Q: The target is a haloacid dehalogenase-like hydrolase from the Terrabacteria group.

Target sequence: MKKYILFDHDGVLVDTEFWYYKAGERALADIGFTLDKDQYLRDMTQSLGTWSQARAAGIDEQTISKQREVRNVYYQEYLRTEAIEIEGVVEALAELSKYVRMPS

Starting minibinder: PSQAEIYRRATQLLQRLIEMFRTGNYTDAEARRVARQILAVADLMANARLRRETKEMARRVFAMLDAQ

A model of the two together, with the target as the first chain:
Amino acid sequence: MKKYILFDHDGVLVDTEFWYYKAGERALADIGFTLDKDQYLRDMTQSLGTWSQARAAGIDEQTISKQREVRNVYYQEYLRTEAIEIEGVVEALAELSKYVRMPS
Amino acid sequence: PSQAEIYRRATQLLQRLIEMFRTGNYTDAEARRVARQILAVADLMANARLRRETKEMARRVFAMLDAQ
Repeated sequence: MKKYILFDHDGVLVDTEFWYYKAGERALADIGFTLDKDQYLRDMTQSLGTWSQARAAGIDEQTISKQREVRNVYYQEYLRTEAIEIEGVVEALAELSKYVRMPS
Repeated sequence: PSQAEIYRRATQLLQRLIEMFRTGNYTDAEARRVARQILAVADLMANARLRRETKEMARRVFAMLDAQ
């Protein structure tokens, strides 16, 4: 998975790996499962995915399938929110630059 | 704090400097304190380009204050 995605034509970079984790964490918390971050990172390195801990804990594939769709919704919400906040920093930097000139 | 919260905080600090410089209503110590906070929050940004640009802006603020 790419670490960053360009968000729309503005070239805004968003931390996709962080939000993919947070979205999975939230989707599993909805059903009472606490995702262990260190194990998640190992699982992703091994291409085992977000749901290997839940499977090992006995959560059924129908529940996992439902929560995967919920995770996808959370993920898109998080990416859009971060992109908006990044745009805010860009705009503030541009405005501040009008008052802060490089010494000649 | 989440990345979104980090960027929101950075925006607030940058806007604080904008208002200070727009009105002229600030002391050297106040402007430097905000610029240090901007450096600190920039270190938490996962977006490398934005981290670099925000830190560069903070350094420009210090340089401007040093020249006054």

How does the binder sit?

A: Its first and third helices lie against the target's stretch from E82 to M102. On helix 1, Y7 rests on target E82, E85, I86 and V89, while L14, L17, I18 and F21 follow the surface from target A92 to V100. Helix 3 adds L50, M57, R60, V61 and M64. These structures and every effect on binding come from computation, not experiment.

Q: Is the Y7→L/L14→K mutant predicted to bind more strongly?

A: No, it appears to bind far more weakly, and the model cannot place it reliably. Leucine removes the ring lying across target E82 to V89, and lysine puts a charge where L14 meets the target's nonpolar A92 and L93. Either could be responsible.

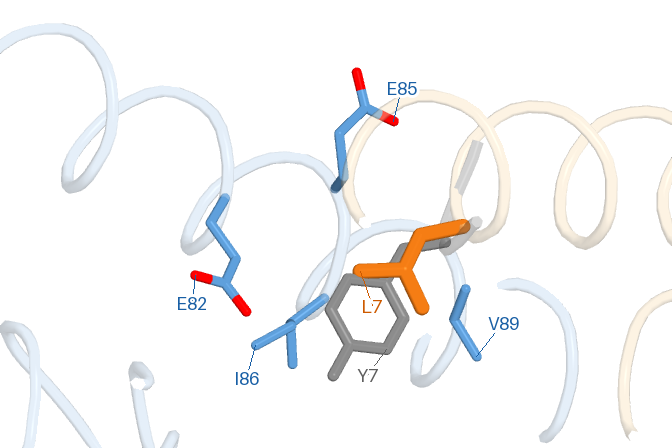
Y7→L beside target E82, E85, I86 and V89, with the old side chain gray, the new one orange and target residues blue. Throughout, dashed lines are the polar contacts of just the one model drawn; only those that persist from model to model count as bonds in the text.

Q: Does T11→A/A35→L/A46→S reduce the predicted affinity?

A: No, it leaves it about as is. A11 gives up threonine's hydrogen bond to the backbone of target V89 but nestles against G88 and V89, so that bond seems dispensable. Binder position 35 makes no lasting contact, and S46 only grazes the target.

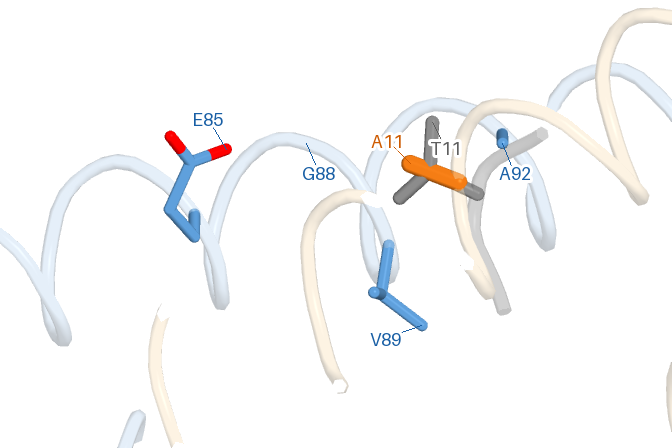
T11→A near target G88, V89 and A92.

Q: How would you classify the predicted effect of F21→L/A46→S/E53→R?

A: Neutral. F21 spans target L96, Y99 and V100, whereas the smaller leucine keeps only Y99. Binder positions 46 and 53 stay at the fringe, which may explain why reversing the charge at 53 passes unnoticed.

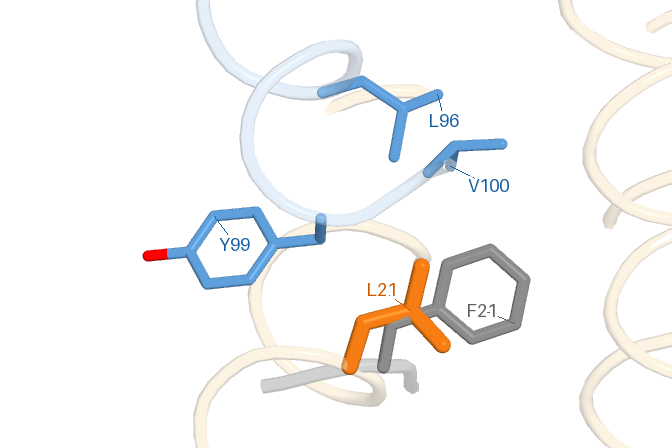
F21→L with target L96, Y99 and V100.

Q: Does A4→T/L17→I/R60→I make a weaker binder in the model?

A: No, predicted binding is essentially unchanged. T4 shifts from target E82 to T81 and E85, and I17 keeps target L96. I60 cannot make arginine's hydrogen bond to the backbone of target V100, but still lies against V100 and M102. Binder N47 gains a hydrogen bond to target D15.

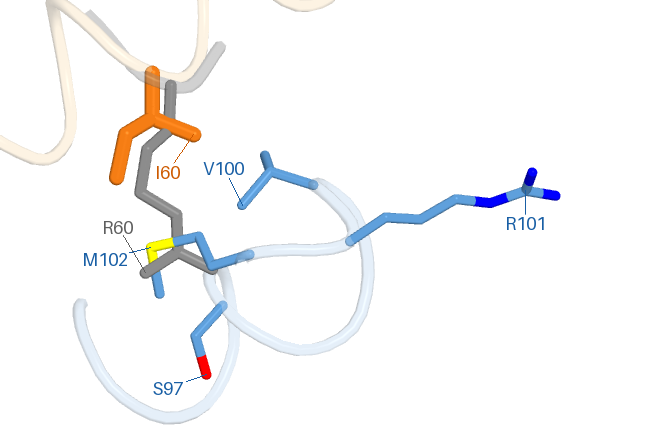
R60→I beside target V100 and M102.

Q: After A4→L/L14→R, is the binder expected to attach better?

A: No, it is expected to attach much less well, with no dependable placement. Once again a charge replaces the leucine facing target A92 and L93, which offer it no partner. That is a plausible cause, though the added bulk near target E82 could contribute.

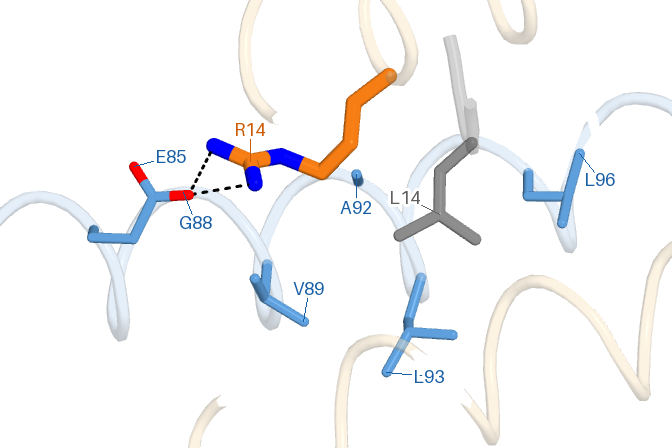
L14→R near target V89, A92, L93 and L96.

Q: Would L14→M/F21→L likely compromise the hold?

A: Unlikely; the modelled hold stays about the same. Methionine, flexible and nonpolar, keeps target A92 and L93 and also reaches V89 and L96. L21 again retains only target Y99.

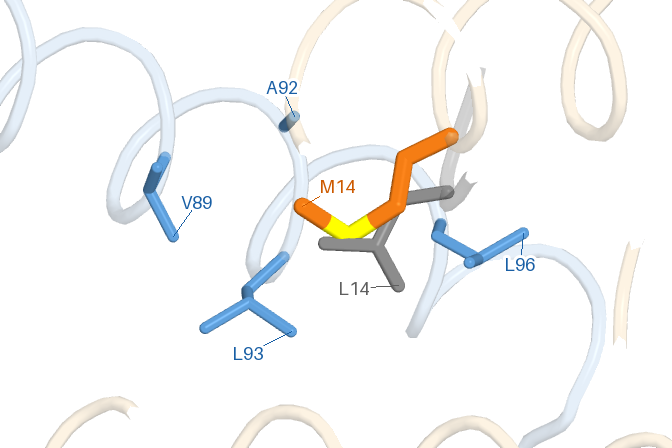
L14→M among target V89, A92, L93 and L96.

Q: Is M45→K/A46→Y/V61→F predicted to bind more strongly?

A: No, it appears weaker. In the binder's loop, K45 loses methionine's faint touch on target V89, and Y46 merely brushes that residue. F61 has less contact with target V100 than valine does. The larger rings may fit poorly, but no mutation can be singled out.

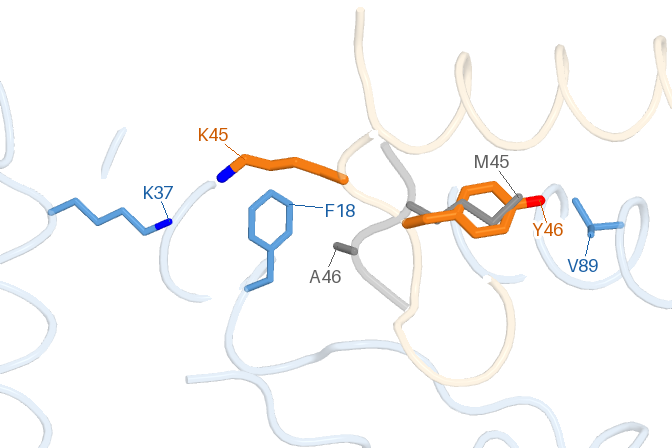
A46→Y and M45→K near target F18, K37 and V89, with the old binder laid onto the new pose.

Q: Does L14→M/M57→I/R60→K lower the computed affinity?

A: No, it stays about level. M14 again spreads along the target helix, and I57 keeps target L93, L96 and S97 while adding V100. K60 still meets target V100 but loses the backbone hydrogen bond and M102. Helix 3 seems to accept similar chemistry here.

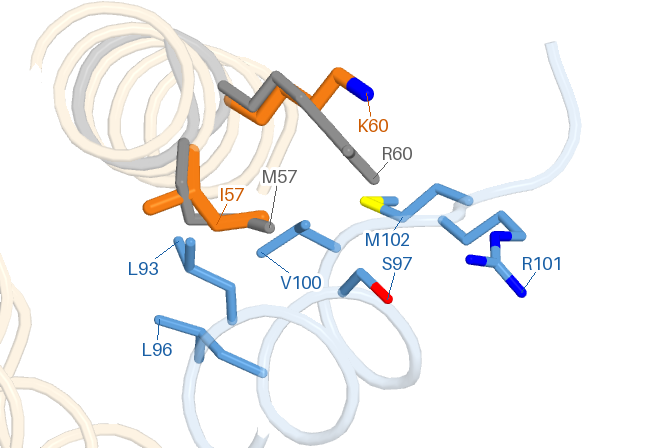
M57→I and R60→K along target L93, L96, S97, V100 and M102.

Q: Is A10→N/F21→Y predicted to be enhancing, neutral or detrimental?

A: Neutral. Tyrosine covers target L96, Y99 and V100 just as phenylalanine does, and N10 loses only a marginal touch on target V89. Binder M45 gains contact with V89, while binder R22 leaves Y99.

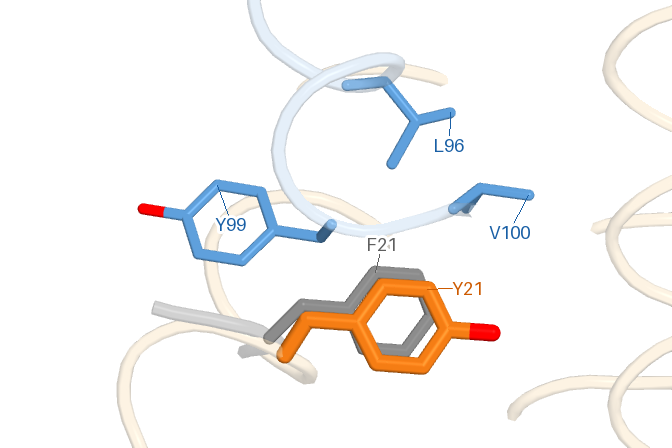
F21→Y against target L96, Y99 and V100.

Q: Does R8→F/T54→I weaken the binder?

A: No, computed binding hardly changes. F8 lies against target E85 without arginine's salt bridge, and I54 turns a glancing contact with target V89 and L93 into real packing. Either both changes matter little or they offset each other.

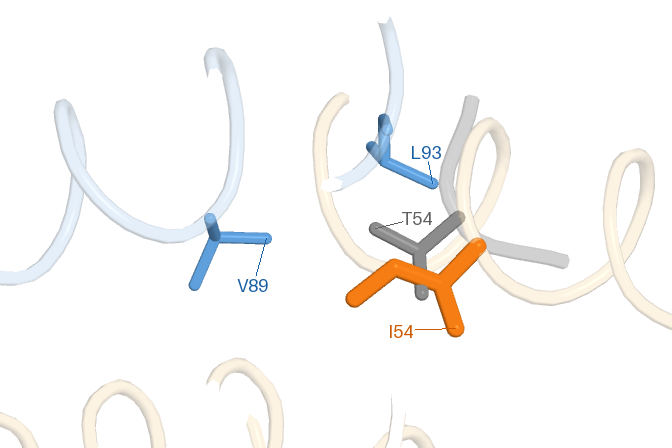
T54→I beside target V89 and L93.

Q: Does the binder attach better after Q3→D/L14→F/E53→K?

A: No, it is predicted to attach far less well, and no convincing arrangement emerges. A rigid ring may be too bulky for L14's place against target A92 and L93. However, D3 also brings an acid near target D15 and E82, and K53 reverses a peripheral charge, so the cause is uncertain.

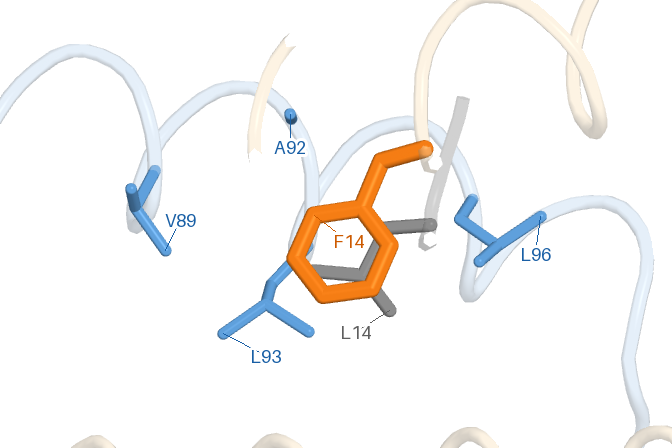
L14→F near target V89, A92, L93 and L96.

Q: Would T11→A/L14→M/T54→V loosen the hold?

A: Unlikely; it is predicted to stay much the same. A11 rests on target V89 without the hydrogen bond, M14 covers target V89 through L96, and V54 meets target L93. All suit this nonpolar surface, yet the extra contact brings no evident gain.

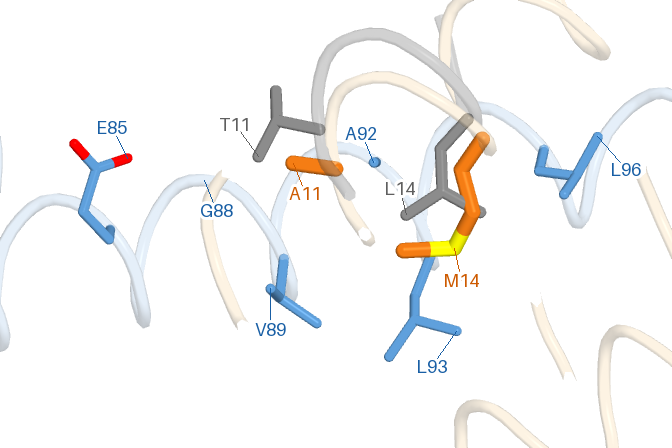
L14→M and T11→A near target G88, V89, A92, L93 and L96.

Q: Is R8→Q/R22→K predicted to bind more strongly?

A: No, it appears comparable. Q8 trades the salt bridge with target E85 for a hydrogen bond, and K22 leans on target Y99 as arginine does. Positive charge at binder position 8 looks unnecessary.

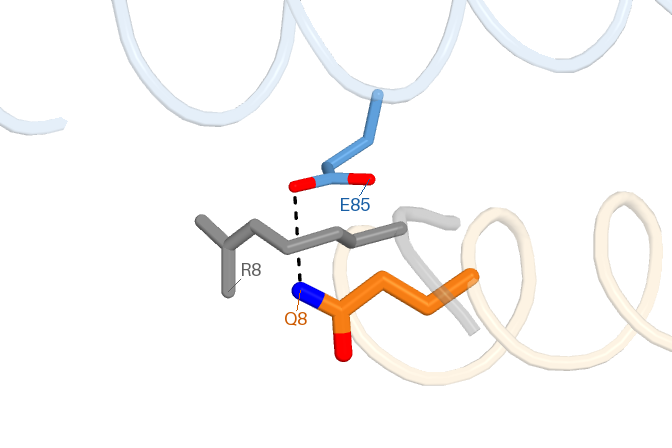
R8→Q beside target E85.

Q: Does F21→L/M45→L/L50→I reduce the predicted affinity?

A: No, it raises it, and this mutant becomes the current lead. L21 keeps only target Y99, L45 has no stable contact, and I50 covers target I86 and V89 as leucine does. Elsewhere, binder Y7 gains a hydrogen bond to target E82, and binder Q3 settles on target F18 and W19 as S2 leaves W19. Since the earlier F21→L mutants are neutral, the loop change or the branched I50 may reseat the binder, but neither is isolated.

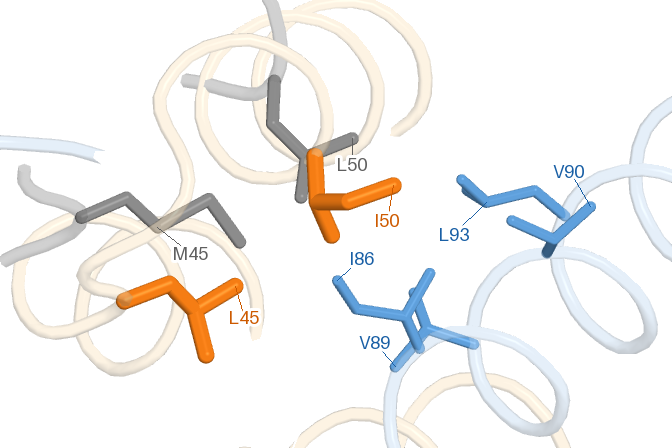
L50→I and M45→L near target I86, V89, V90 and L93.

Q: On that new lead, how would you classify A4→L/Y7→E?

A: Detrimental, by prediction. E7 loses tyrosine's hydrogen bond to target E82 and its contact with I86 and V89, and sets a negative charge close to E82. Binder A46 also loses its hold on target D15 and F18. L4 touches more of the target than alanine does, so repulsion and lost packing at position 7 seem the likelier cause.

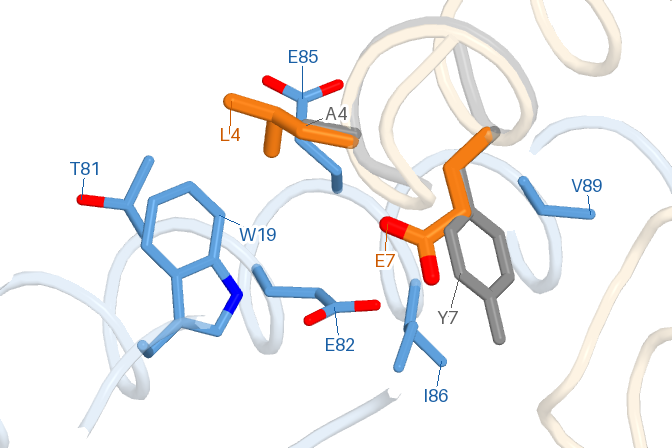
Y7→E and A4→L near target T81, E82, E85, I86 and V89, with the old binder laid onto the new pose.

Q: Does R8→T/I18→A make the current lead a weaker binder?

A: No, a stronger one in the model, and it takes over as the current lead. T8 gives up the salt bridge and only skims target E85. A18 keeps target E95 and L96 but loses A92. Binder R60 gains target S104, while binder T11 loses its hydrogen bond. The contacts do not explain the gain, though smaller side chains might let helix 1 settle more comfortably.

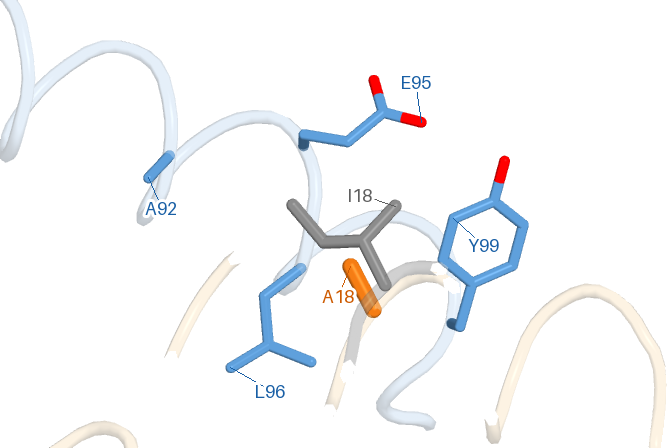
I18→A beside target A92, E95, L96 and Y99.

Q: After L21→F/R22→Q, is the current lead expected to attach better?

A: No, about as before. The restored ring regains target L96 and V100, and Q22 stays on target Y99. Binder M57 and V61 pick up target V100, while R60 loses S104. Broader coverage at position 21 again makes little apparent difference.

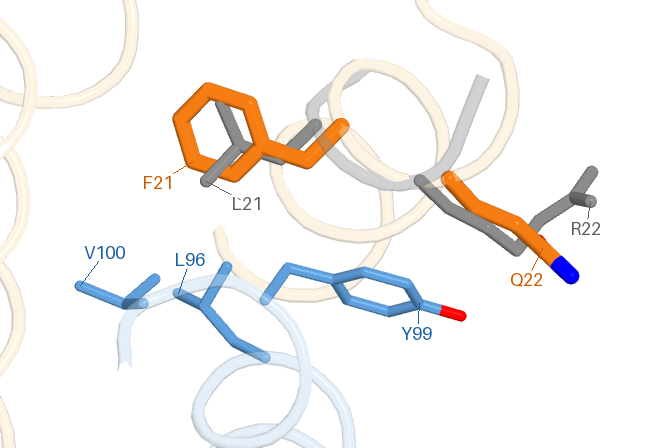
L21→F and R22→Q near target L96, Y99 and V100.

Q: Would Y7→K/T11→S/V61→R likely compromise the hold?

A: Yes, severely by prediction, leaving no trustworthy pose. Lysine might seem to suit target E82 and E85, but it probably cannot replace the ring's packing on I86 and V89. R61 also brings charge near the target's nonpolar L96 and V100, and S11 trims a lightly engaged side chain. Their shares cannot be separated.

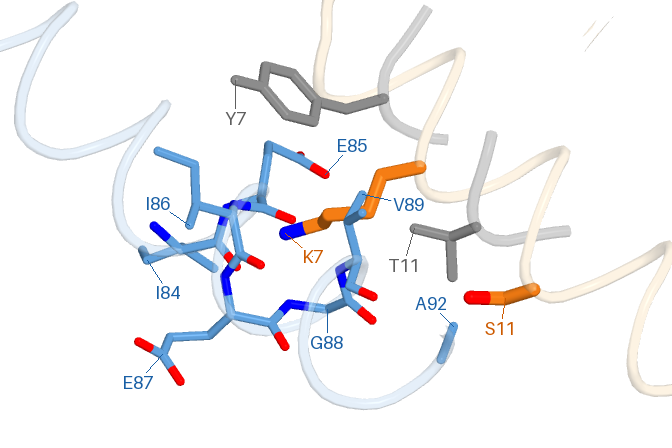
Y7→K and T11→S near target E85, I86, G88, V89 and A92, with the mutant laid onto the earlier design's pose.

Q: Which design comes out best overall?

A: The one carrying R8→T/I18→A/F21→L/M45→L/L50→I. It has a confidently modelled interface and is predicted to bind far better than the start.

Its sequence is: PSQAEIYTRATQLLQRLAEMLRTGNYTDAEARRVARQILAVADLLANARIRRETKEMARRVFAMLDAQ

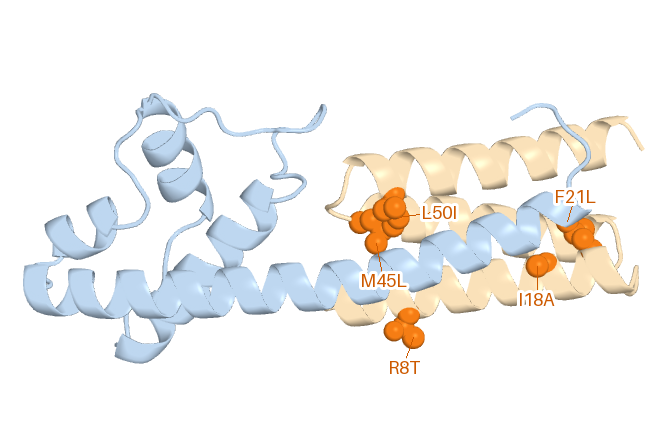
The final complex, with the target pale blue, the binder pale orange and side chains that differ from the start as orange spheres.

Q: What does this target want from a binder?

A: The predictions favor tyrosine at binder position 7, covering target I86 and V89 while hydrogen bonding to E82, and leucine or methionine at 14, against target A92 and L93. Nonpolar side chains at binder 17, 50, 57 and 64 extend that surface from target I86 to V100. In the best design, binder Q3 rests on target F18 and W19, and the backbone at binder 46 and 48 hydrogen bonds to target D15.

Small residues at binder 8 and 18 are favored as a pair, and L45 with I50 comes in alongside L21. Position 21 accepts leucine or an aromatic ring, while the salt bridge from 8 and the side-chain hydrogen bonds from 11 and 60 appear optional. The predictions argue against replacing Y7, putting charge or a ring at 14, or enlarging 4 to leucine, 46 to tyrosine or 61 to phenylalanine or arginine, though each warning rests on mutants with several changes.